Side-chain swaps in a minibinder against a DUF4255 domain protein

Target, a DUF4255 domain-containing protein from Cyanophyceae: MLSDLDKTLEELLKRELPPALVGAEAATRVSISFATPDREFTSQLSNAPVINLFLYDVRENLELRNTQWAVDRQPNGTARRSRPPVRVDCSYLATVWSSSTRPDPQTEHSLLGEVMEALLRYPILPAAILQGKLRGQEPPLRSLALRPAQLQSLGEFWQAMGGRPKPAMNYTVTISVPVYSEAETVPLVVDKRL

Starting minibinder, 88 residues: GKKKRRKRFLRRMLKNYQKQMNASEAMRKNYEEAFEEEEDDDEDDYDEDYGKDKKKEFEEFKEFMEEVFERFQRFFQKLKRLLKKEEQ

Predicted starting complex, target first:
């Protein structure tokens, strides 16, 4: 499921960023990376800019936790019952990298601006970009940008990674992890078993 | 110095990610306990197909939690390697 989320965000950016940046005919094609942004990552940087989406936190969203089972009426006079999903917040740190030997901060800031606009465009992620197990989720995937990162300190993070400080954007997606993949079918007039 | 300060940050991050891995395990355990309690109630029921579907869905939840743990573990191990390098 987390790999499906990475692929979903890659698809979102490929669709929403200008074709001059991500298209097959772009002169300097931007790539997307999910790697840890450490010295190994920076040693592999080329002339083309890289958008890095580092998944740094996964935690249950207790504000959205629902303990009530959902009951859906069926045409055949029965009702389906399903356990509420676990609501999970997945937080990414979004950054842009240029060549280590020829850094280009203006391009990095401009591209980060494009990334921010693309991610903010969809507070609810469109169904067309969803990958794998994320397809057809109820409730739909919600995103929240501009929240403070859950990292203790970005400065300390960059020092630990051994790199230079970077402008960064926090991006959080709330997904649903089903406890049941299929709803239980019960009669509409039912005495639940005890 | 700079090297001593970086080692301190790495140790703090290791502690923080250990806490996150522990919290992930606590979340898994809480849902596992709730599943086992409901499974005991359902075992008195002769409808084995319902019990199989419920168990299958819980196994999918466990697989998700294992994926979360593996992501944190991978980064935790990378932090450990970076700290070991700084101590040399």
């Amino acid at each position: 499921m987390l790999s499906d989320l990475d692929k979903t965000l890659e698809e979102l950016l490929k669709r929403e960023l200008p074709p001059a940046l991500v298209g097959a005919e772009a002169a300097t094609r931007v790539s997307i990376s999910f790697a840890t942004p450490d010295r190994e990552f920076t040693s592999q940087l080329s002339n083309a800019p890289v958008i890095n989406l580092f998944l740094y936190d996964v935690r249950e969203n207790l504000e959205l936790r629902n303990t009530q089972w959902a009951v859906d009426r069926q045409p055949n006079g029965t009702a389906r019952r399903s356990r509420p999903p676990v609501r999970v917040d997945c937080s990414y740190l979004a950054t842009v990298w240029s060549s280590s030997t020829r850094p280009d901060p203006q391009t990095e800031h401009s591209l980060l601006g494009e990334v921010m606009e693309a991610l903010l465009r969809y507070p609810i992620l469109p169904a067309a970009i969803l990958q794998g197990k994320l397809r057809g989720q109820e409730p739909p995937l919600r995103s929240l940008a501009l929240r403070p990162a859950q990292l203790q300190s970005l400065g300390e993070f960059w020092q630990a990674m051994g790199g230079r400080p970077k402008p960064a954007m926090n991006y959080t997606v709330t997904i649903s992890v089903p406890v049941y993949s299929e709803a239980e079918t019960v009669p509409l007039v039912v005495d639940k078993r005890l | 110095g700079k090297k001593k300060r970086r080692k301190r940050f790495l140790r703090r991050m290791l502690k923080n990610y250990q806490k996150q891995m522990n919290a992930s395990e606590a979340m898994r355990k809480n849902y596992e306990e709730a599943f086992e309690e409901e499974e005991d109630d359902d075992e008195d029921d002769y409808d084995e197909d319902y019990g199989k579907d419920k168990k299958k869905e819980f196994e999918e939840f466990k697989e998700f939690m294992e994926e979360v743990f593996e992501r944190f573990q991978r980064f935790f191990q990378k932090l450990k390697r970076l700290l070991k390098k700084e101590e040399q």

The binder lays two helices across the target. Helix 1 runs past target residues E156 to A160 and the strand carrying Y56, D57 and E60. Helix 2 covers a hydrophobic patch around target L2, V88, I175 and V177, reaching the P178 to S181 loop at one end and acidic D38 and E40 at the other.

All structures and outcomes here are computed predictions, not laboratory measurements. Each round alters the incumbent, the best design so far, and swaps carry forward only if they improve on it.

1. What does R12L+F58L, one swap in each helix, do? The variant is a much poorer predicted binder. Binder R12 loses its salt bridge to target E156, and position 58 loses its backbone hydrogen bond to target V179. Neither leucine finds a lasting partner, and either could be responsible.

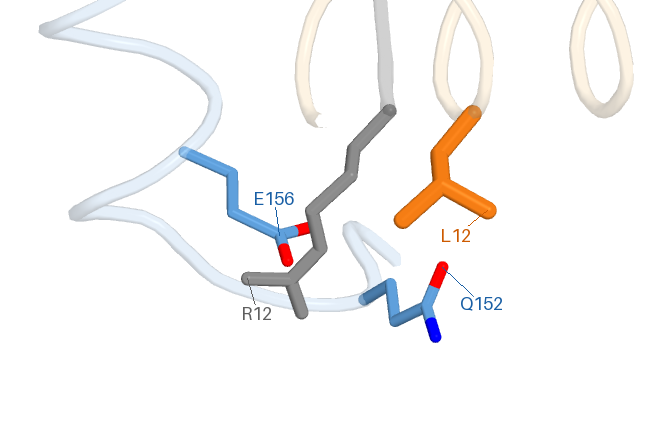
R12L beside target Q152 and E156, with the old side chain gray, the new one orange and target residues blue. Each close-up shows one of several predicted models, with close polar atoms joined by dashes; the text goes by what most predictions agree on, which may be fewer bonds.

2. How does F61S+L79I fare in helix 2? It is computed to be strongly unfavorable. Binder F61 rests against target V86, whereas L79 only grazes target M161. Losing the aromatic ring is the likelier cause, but the variant cannot be placed reliably on the target.

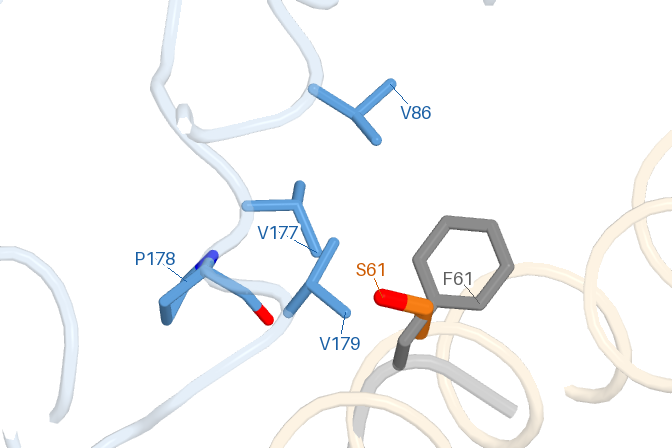
F61S, overlaid on the incumbent's pose, near target V86, V177, P178 and V179.

3. What about F64A, one turn along? This is expected to be a far weaker binder, with no dependable binding arrangement. Binder F64 sits among target M1, L2, V88, I175 and V177, and alanine's methyl group presumably leaves that hydrophobic patch unfilled.

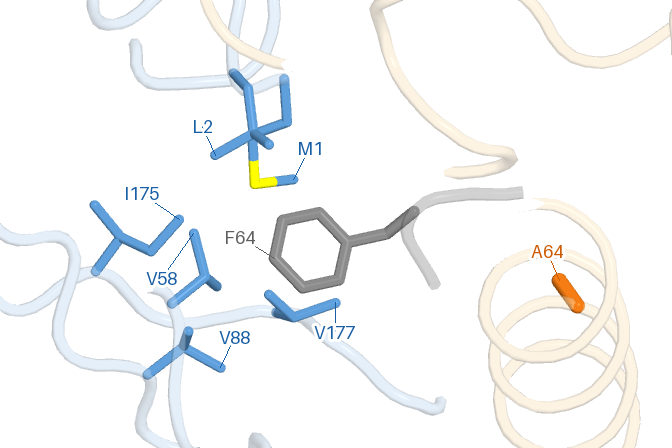
F64A, overlaid on the incumbent's pose, among target M1, L2, V88, I175 and V177.

4. Does E60T in helix 2 change anything? It is predicted to be neutral. Binder E60 has no consistent partner, while threonine leans against target P178. The added contact brings no evident gain, so the incumbent stays.

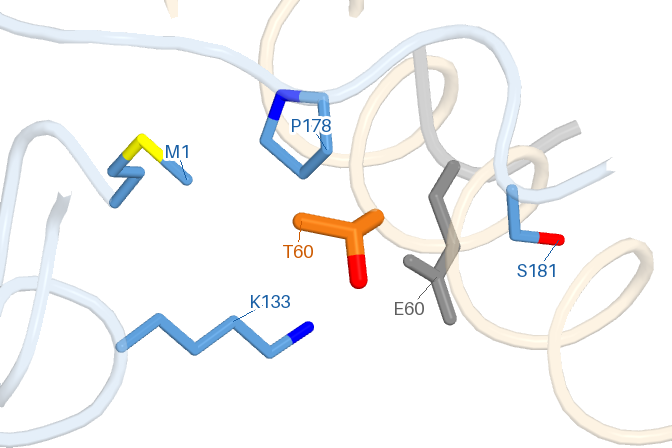
E60T near target M1, K133, P178 and S181.

5. What follows from reversing two helix 1 charges with R6E+E38R? The pair is predicted to be highly deleterious. In the incumbent, R6 hydrogen-bonds to the backbone of target Q159 and A160, and E38 pairs with target R83. Reversal plausibly disrupts both interactions, although the variant's placement is too uncertain to tell.

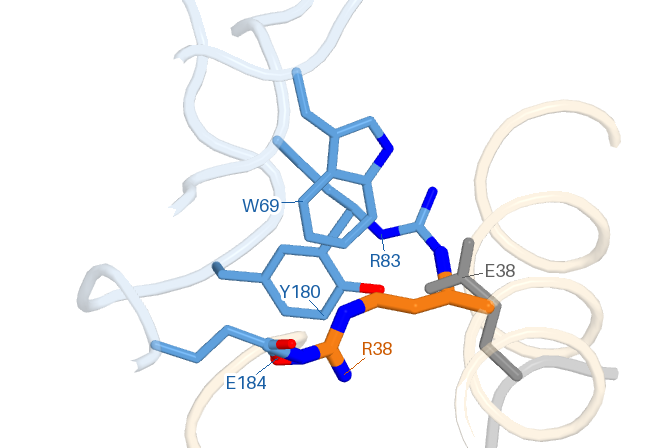
E38R near target W69, R83, Y180 and E184.

6. How does L10I+E57A compare? Predicted binding is about the same, and neither swap is kept. Isoleucine preserves helix 1's contact with target A160. In helix 2, alanine still meets target S181 but gives up glutamate's hydrogen bonds there, and binder F58 loses its backbone bond to target V179. Those bonds appear dispensable.

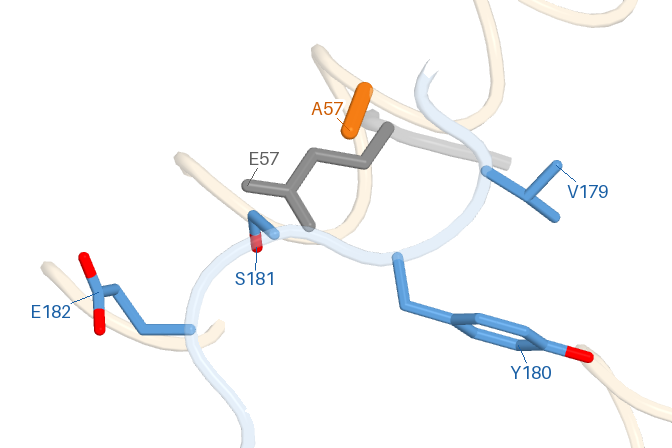
E57A beside target V179, Y180, S181 and E182.

7. What happens with the shorter acid of E67D? The result is a poorer predicted binder. From helix 2, E67 hydrogen-bonds to the backbone of target M1, L2 and S3. Aspartate keeps the charge but only brushes L2, suggesting that reach matters.

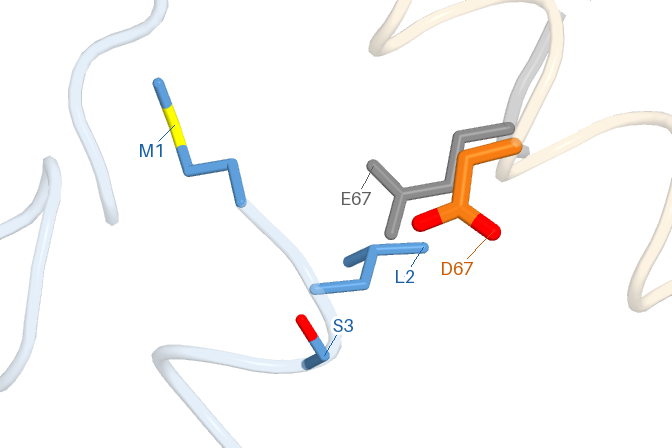
E67D beside target M1, L2 and S3.

8. And E67M at the same position? It is computed to be very unfavorable, and no trustworthy complex emerges. Methionine has the length but lacks the carboxylate that accepts hydrogen bonds from the target's N-terminal backbone. The site seems to need both.

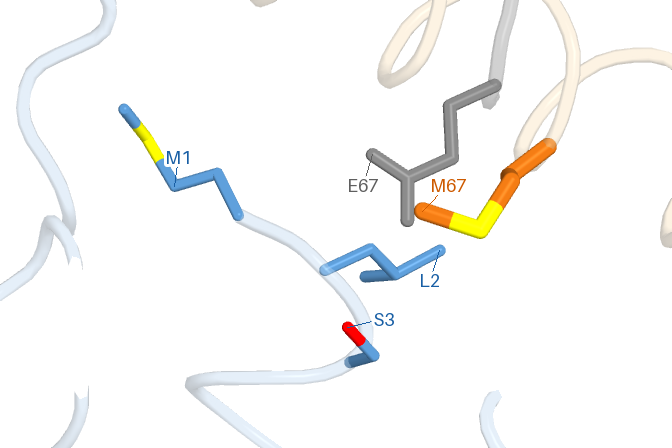
E67M beside target M1, L2 and S3.

9. What does K78T do late in helix 2? The design is expected to be a weaker binder. Binder K78 lies against target T36 and forms salt bridges with D38 and E40. Short, uncharged threonine scarcely reaches T36 and D38, so the lost charge pairing is a likely cause.

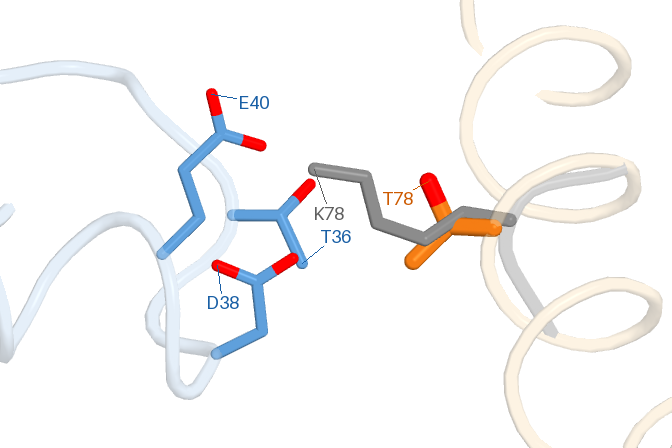
K78T near target T36, D38 and E40.

10. How does R12G fare in helix 1? It is predicted to be deleterious. The salt bridge to target E156 disappears, and glycine may also loosen the helix. The penalty is smaller than in round 1, where F58L or the leucine at position 12 may have added to the cost.

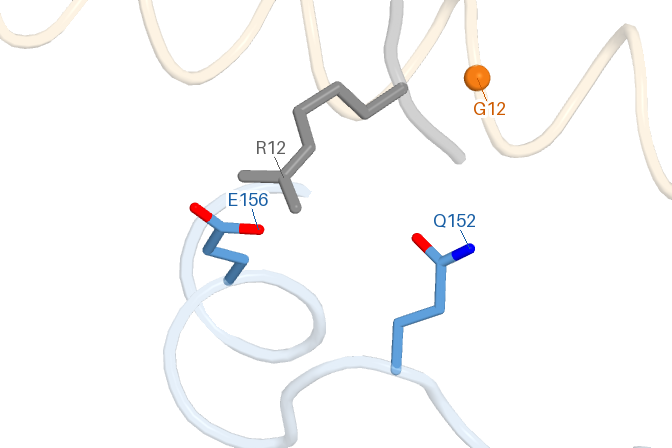
R12G beside target Q152 and E156.

11. What is the effect of M27A, further along helix 1? It makes a far poorer predicted binder, with no settled position on the target. Binder M27 lies against target E60. Alanine probably removes that packing, though this contact hardly explains so large an effect.

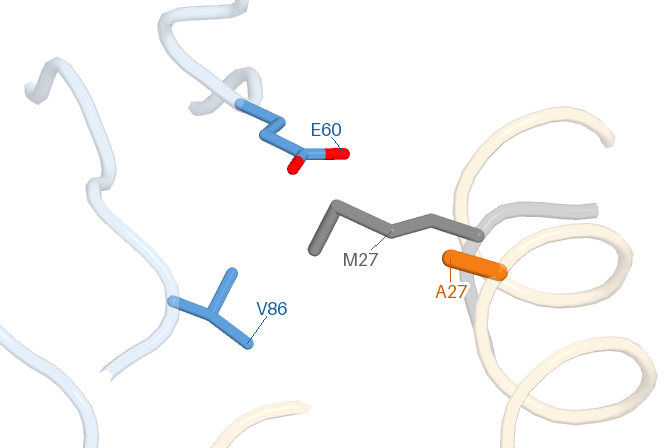
M27A, overlaid on the incumbent's pose, near target E60 and V86.

12. What comes of combining D53Q+E67M? The pair is computed to be strongly unfavorable. Glutamine should ease repulsion between binder D53 and target E182, but the complex again cannot be modelled with confidence. As round 8 shows, E67M alone could account for that.

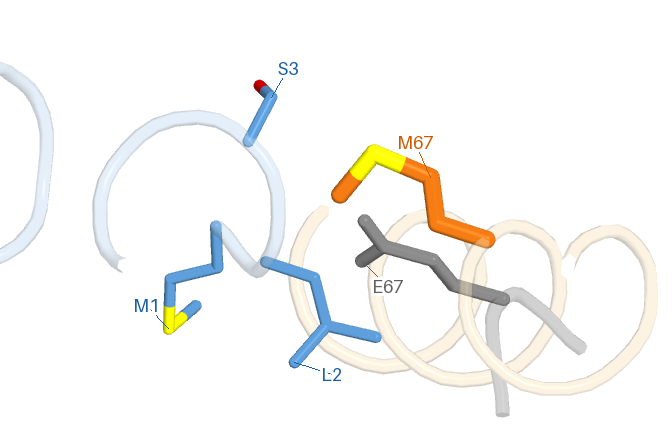
E67M with target M1, L2 and S3.

13. What does R71H do in helix 2? It is predicted to be beneficial, and the variant becomes the incumbent. Arginine contacts target L2 and forms a salt bridge with D6. Histidine instead nestles against target L55 and hydrogen-bonds to its backbone, while binder F72 gains contact with target Y56. The compact ring seems to suit this strand.

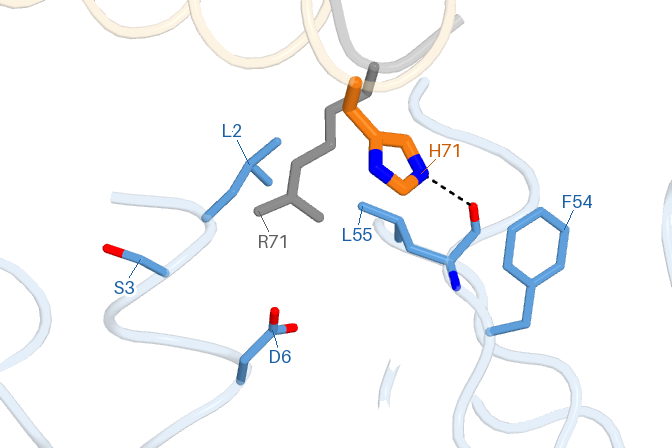
R71H among target L2, S3, D6, F54 and L55.

14. How about R5K+L82N, near the binder's two ends? This is expected to be a much weaker binder. Position 5 has no regular partner before or after, and position 82 only skims the target. Binder R6, however, loses its hydrogen bonds to the backbone of target Q159 and A160, so the effect may be indirect.

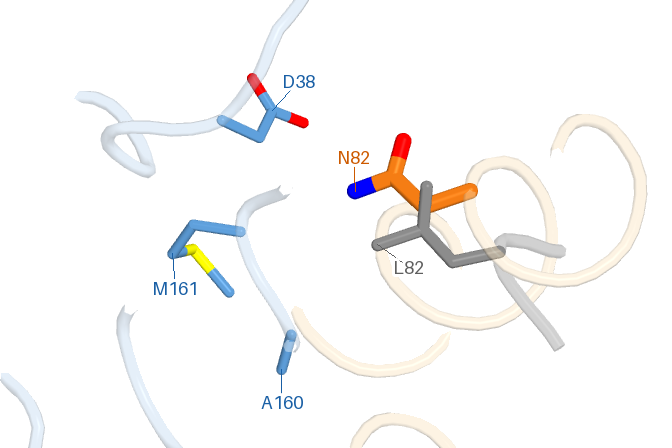
L82N near target D38, A160 and M161.

15. Where does K54A+F64L lead? It is predicted to be severely deleterious, leaving the binding geometry unresolved. Alanine would forfeit binder K54's contact with target Y180, and leucine may underfill the patch that binder F64 occupies. That fits round 3, but neither swap is isolated here.

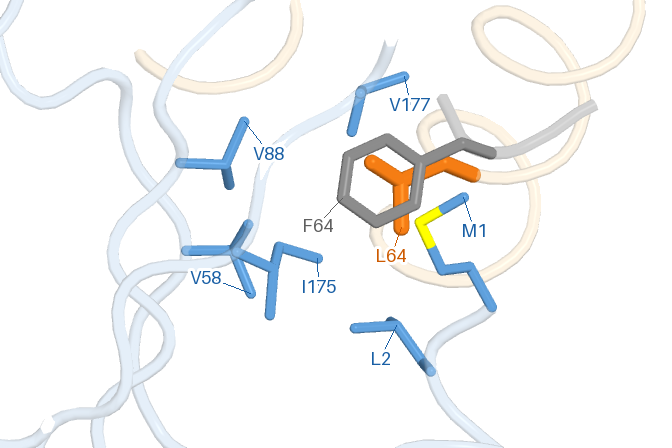
F64L among target M1, L2, V58, V88, I175 and V177.

16. What is the result of Q20K+E57I? It is a better predicted binder, and both swaps carry forward. In helix 1, lysine turns a hydrogen bond with target D57 into a salt bridge, despite the nearby positive charge of target R59. In helix 2, isoleucine keeps contact with target P178, Y180 and S181 and adds V179. Charge pairing, nonpolar packing or both could explain the gain.

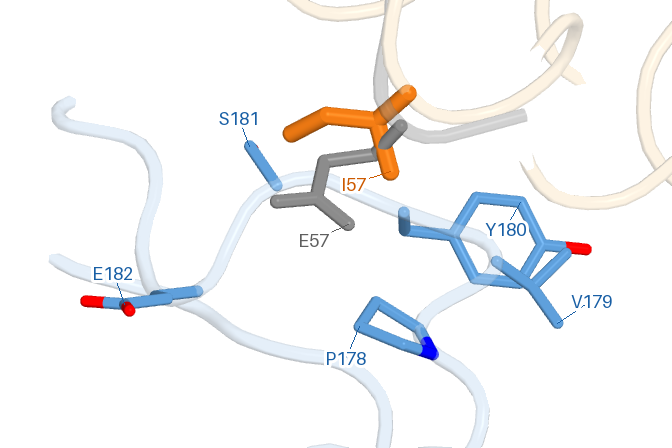
E57I along target P178, V179, Y180, S181 and E182.

17. What happens when Y17F removes a hydroxyl from helix 1? The swap is computed to be highly unfavorable. Tyrosine hydrogen-bonds to the backbone of target Y56, whereas phenylalanine rests against target L151. Nonpolar contact apparently cannot replace that bond.

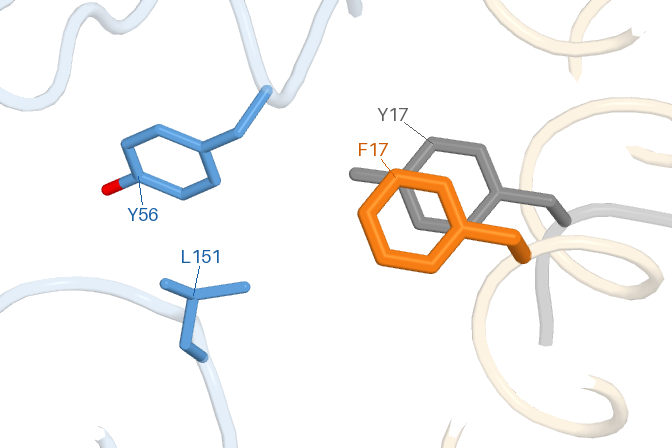
Y17F near target Y56 and L151.

18. How does Y17F+Q88S compare with the incumbent? It is a far poorer predicted binder. Binder position 88, at the C-terminus, has no stable target contact in either form. Binder F17 only grazes target Y56, again pointing to the missing hydroxyl.

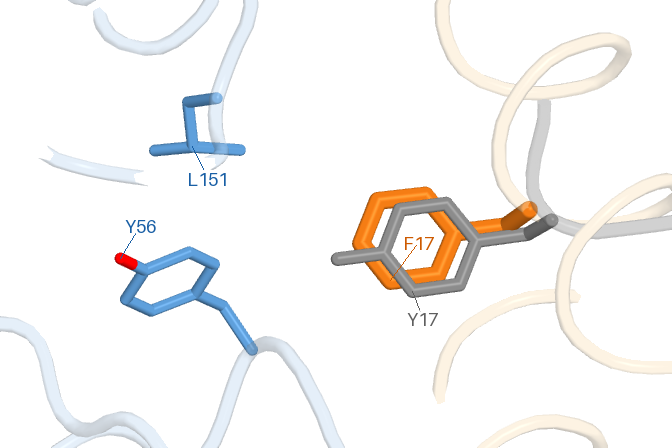
Y17F with target Y56 and L151.

The best design carries Q20K+E57I+R71H and is expected to be a much stronger binder than the start: GKKKRRKRFLRRMLKNYQKKMNASEAMRKNYEEAFEEEEDDDEDDYDEDYGKDKKKIFEEFKEFMEEVFEHFQRFFQKLKRLLKKEEQ

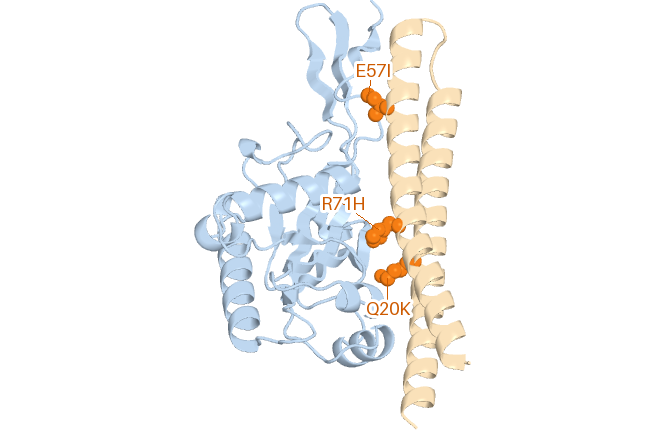
The final complex, with the target pale blue, the binder pale orange and side chains that differ from the start as orange spheres.

The predictions favor a binder with large hydrophobic side chains in the middle of helix 2: F64 in the patch around target L2, V88, I175 and V177, and probably F61 against target V86. They also favor side chains that hydrogen-bond to the target's backbone, namely binder Y17 to Y56, binder E67 to the N-terminus and binder H71 to L55.

The target's acids are best met with positive charge, with binder R12 facing E156 and binder K78 facing D38 and E40. Binder K20 beside target D57 and I57 on the target's P178 to S181 loop are favored as a pair. On the binder, the predictions argue against trimming F64 or M27 to alanine, removing the Y17 hydroxyl, shortening or neutralizing E67, and giving up the charge of R12 or K78.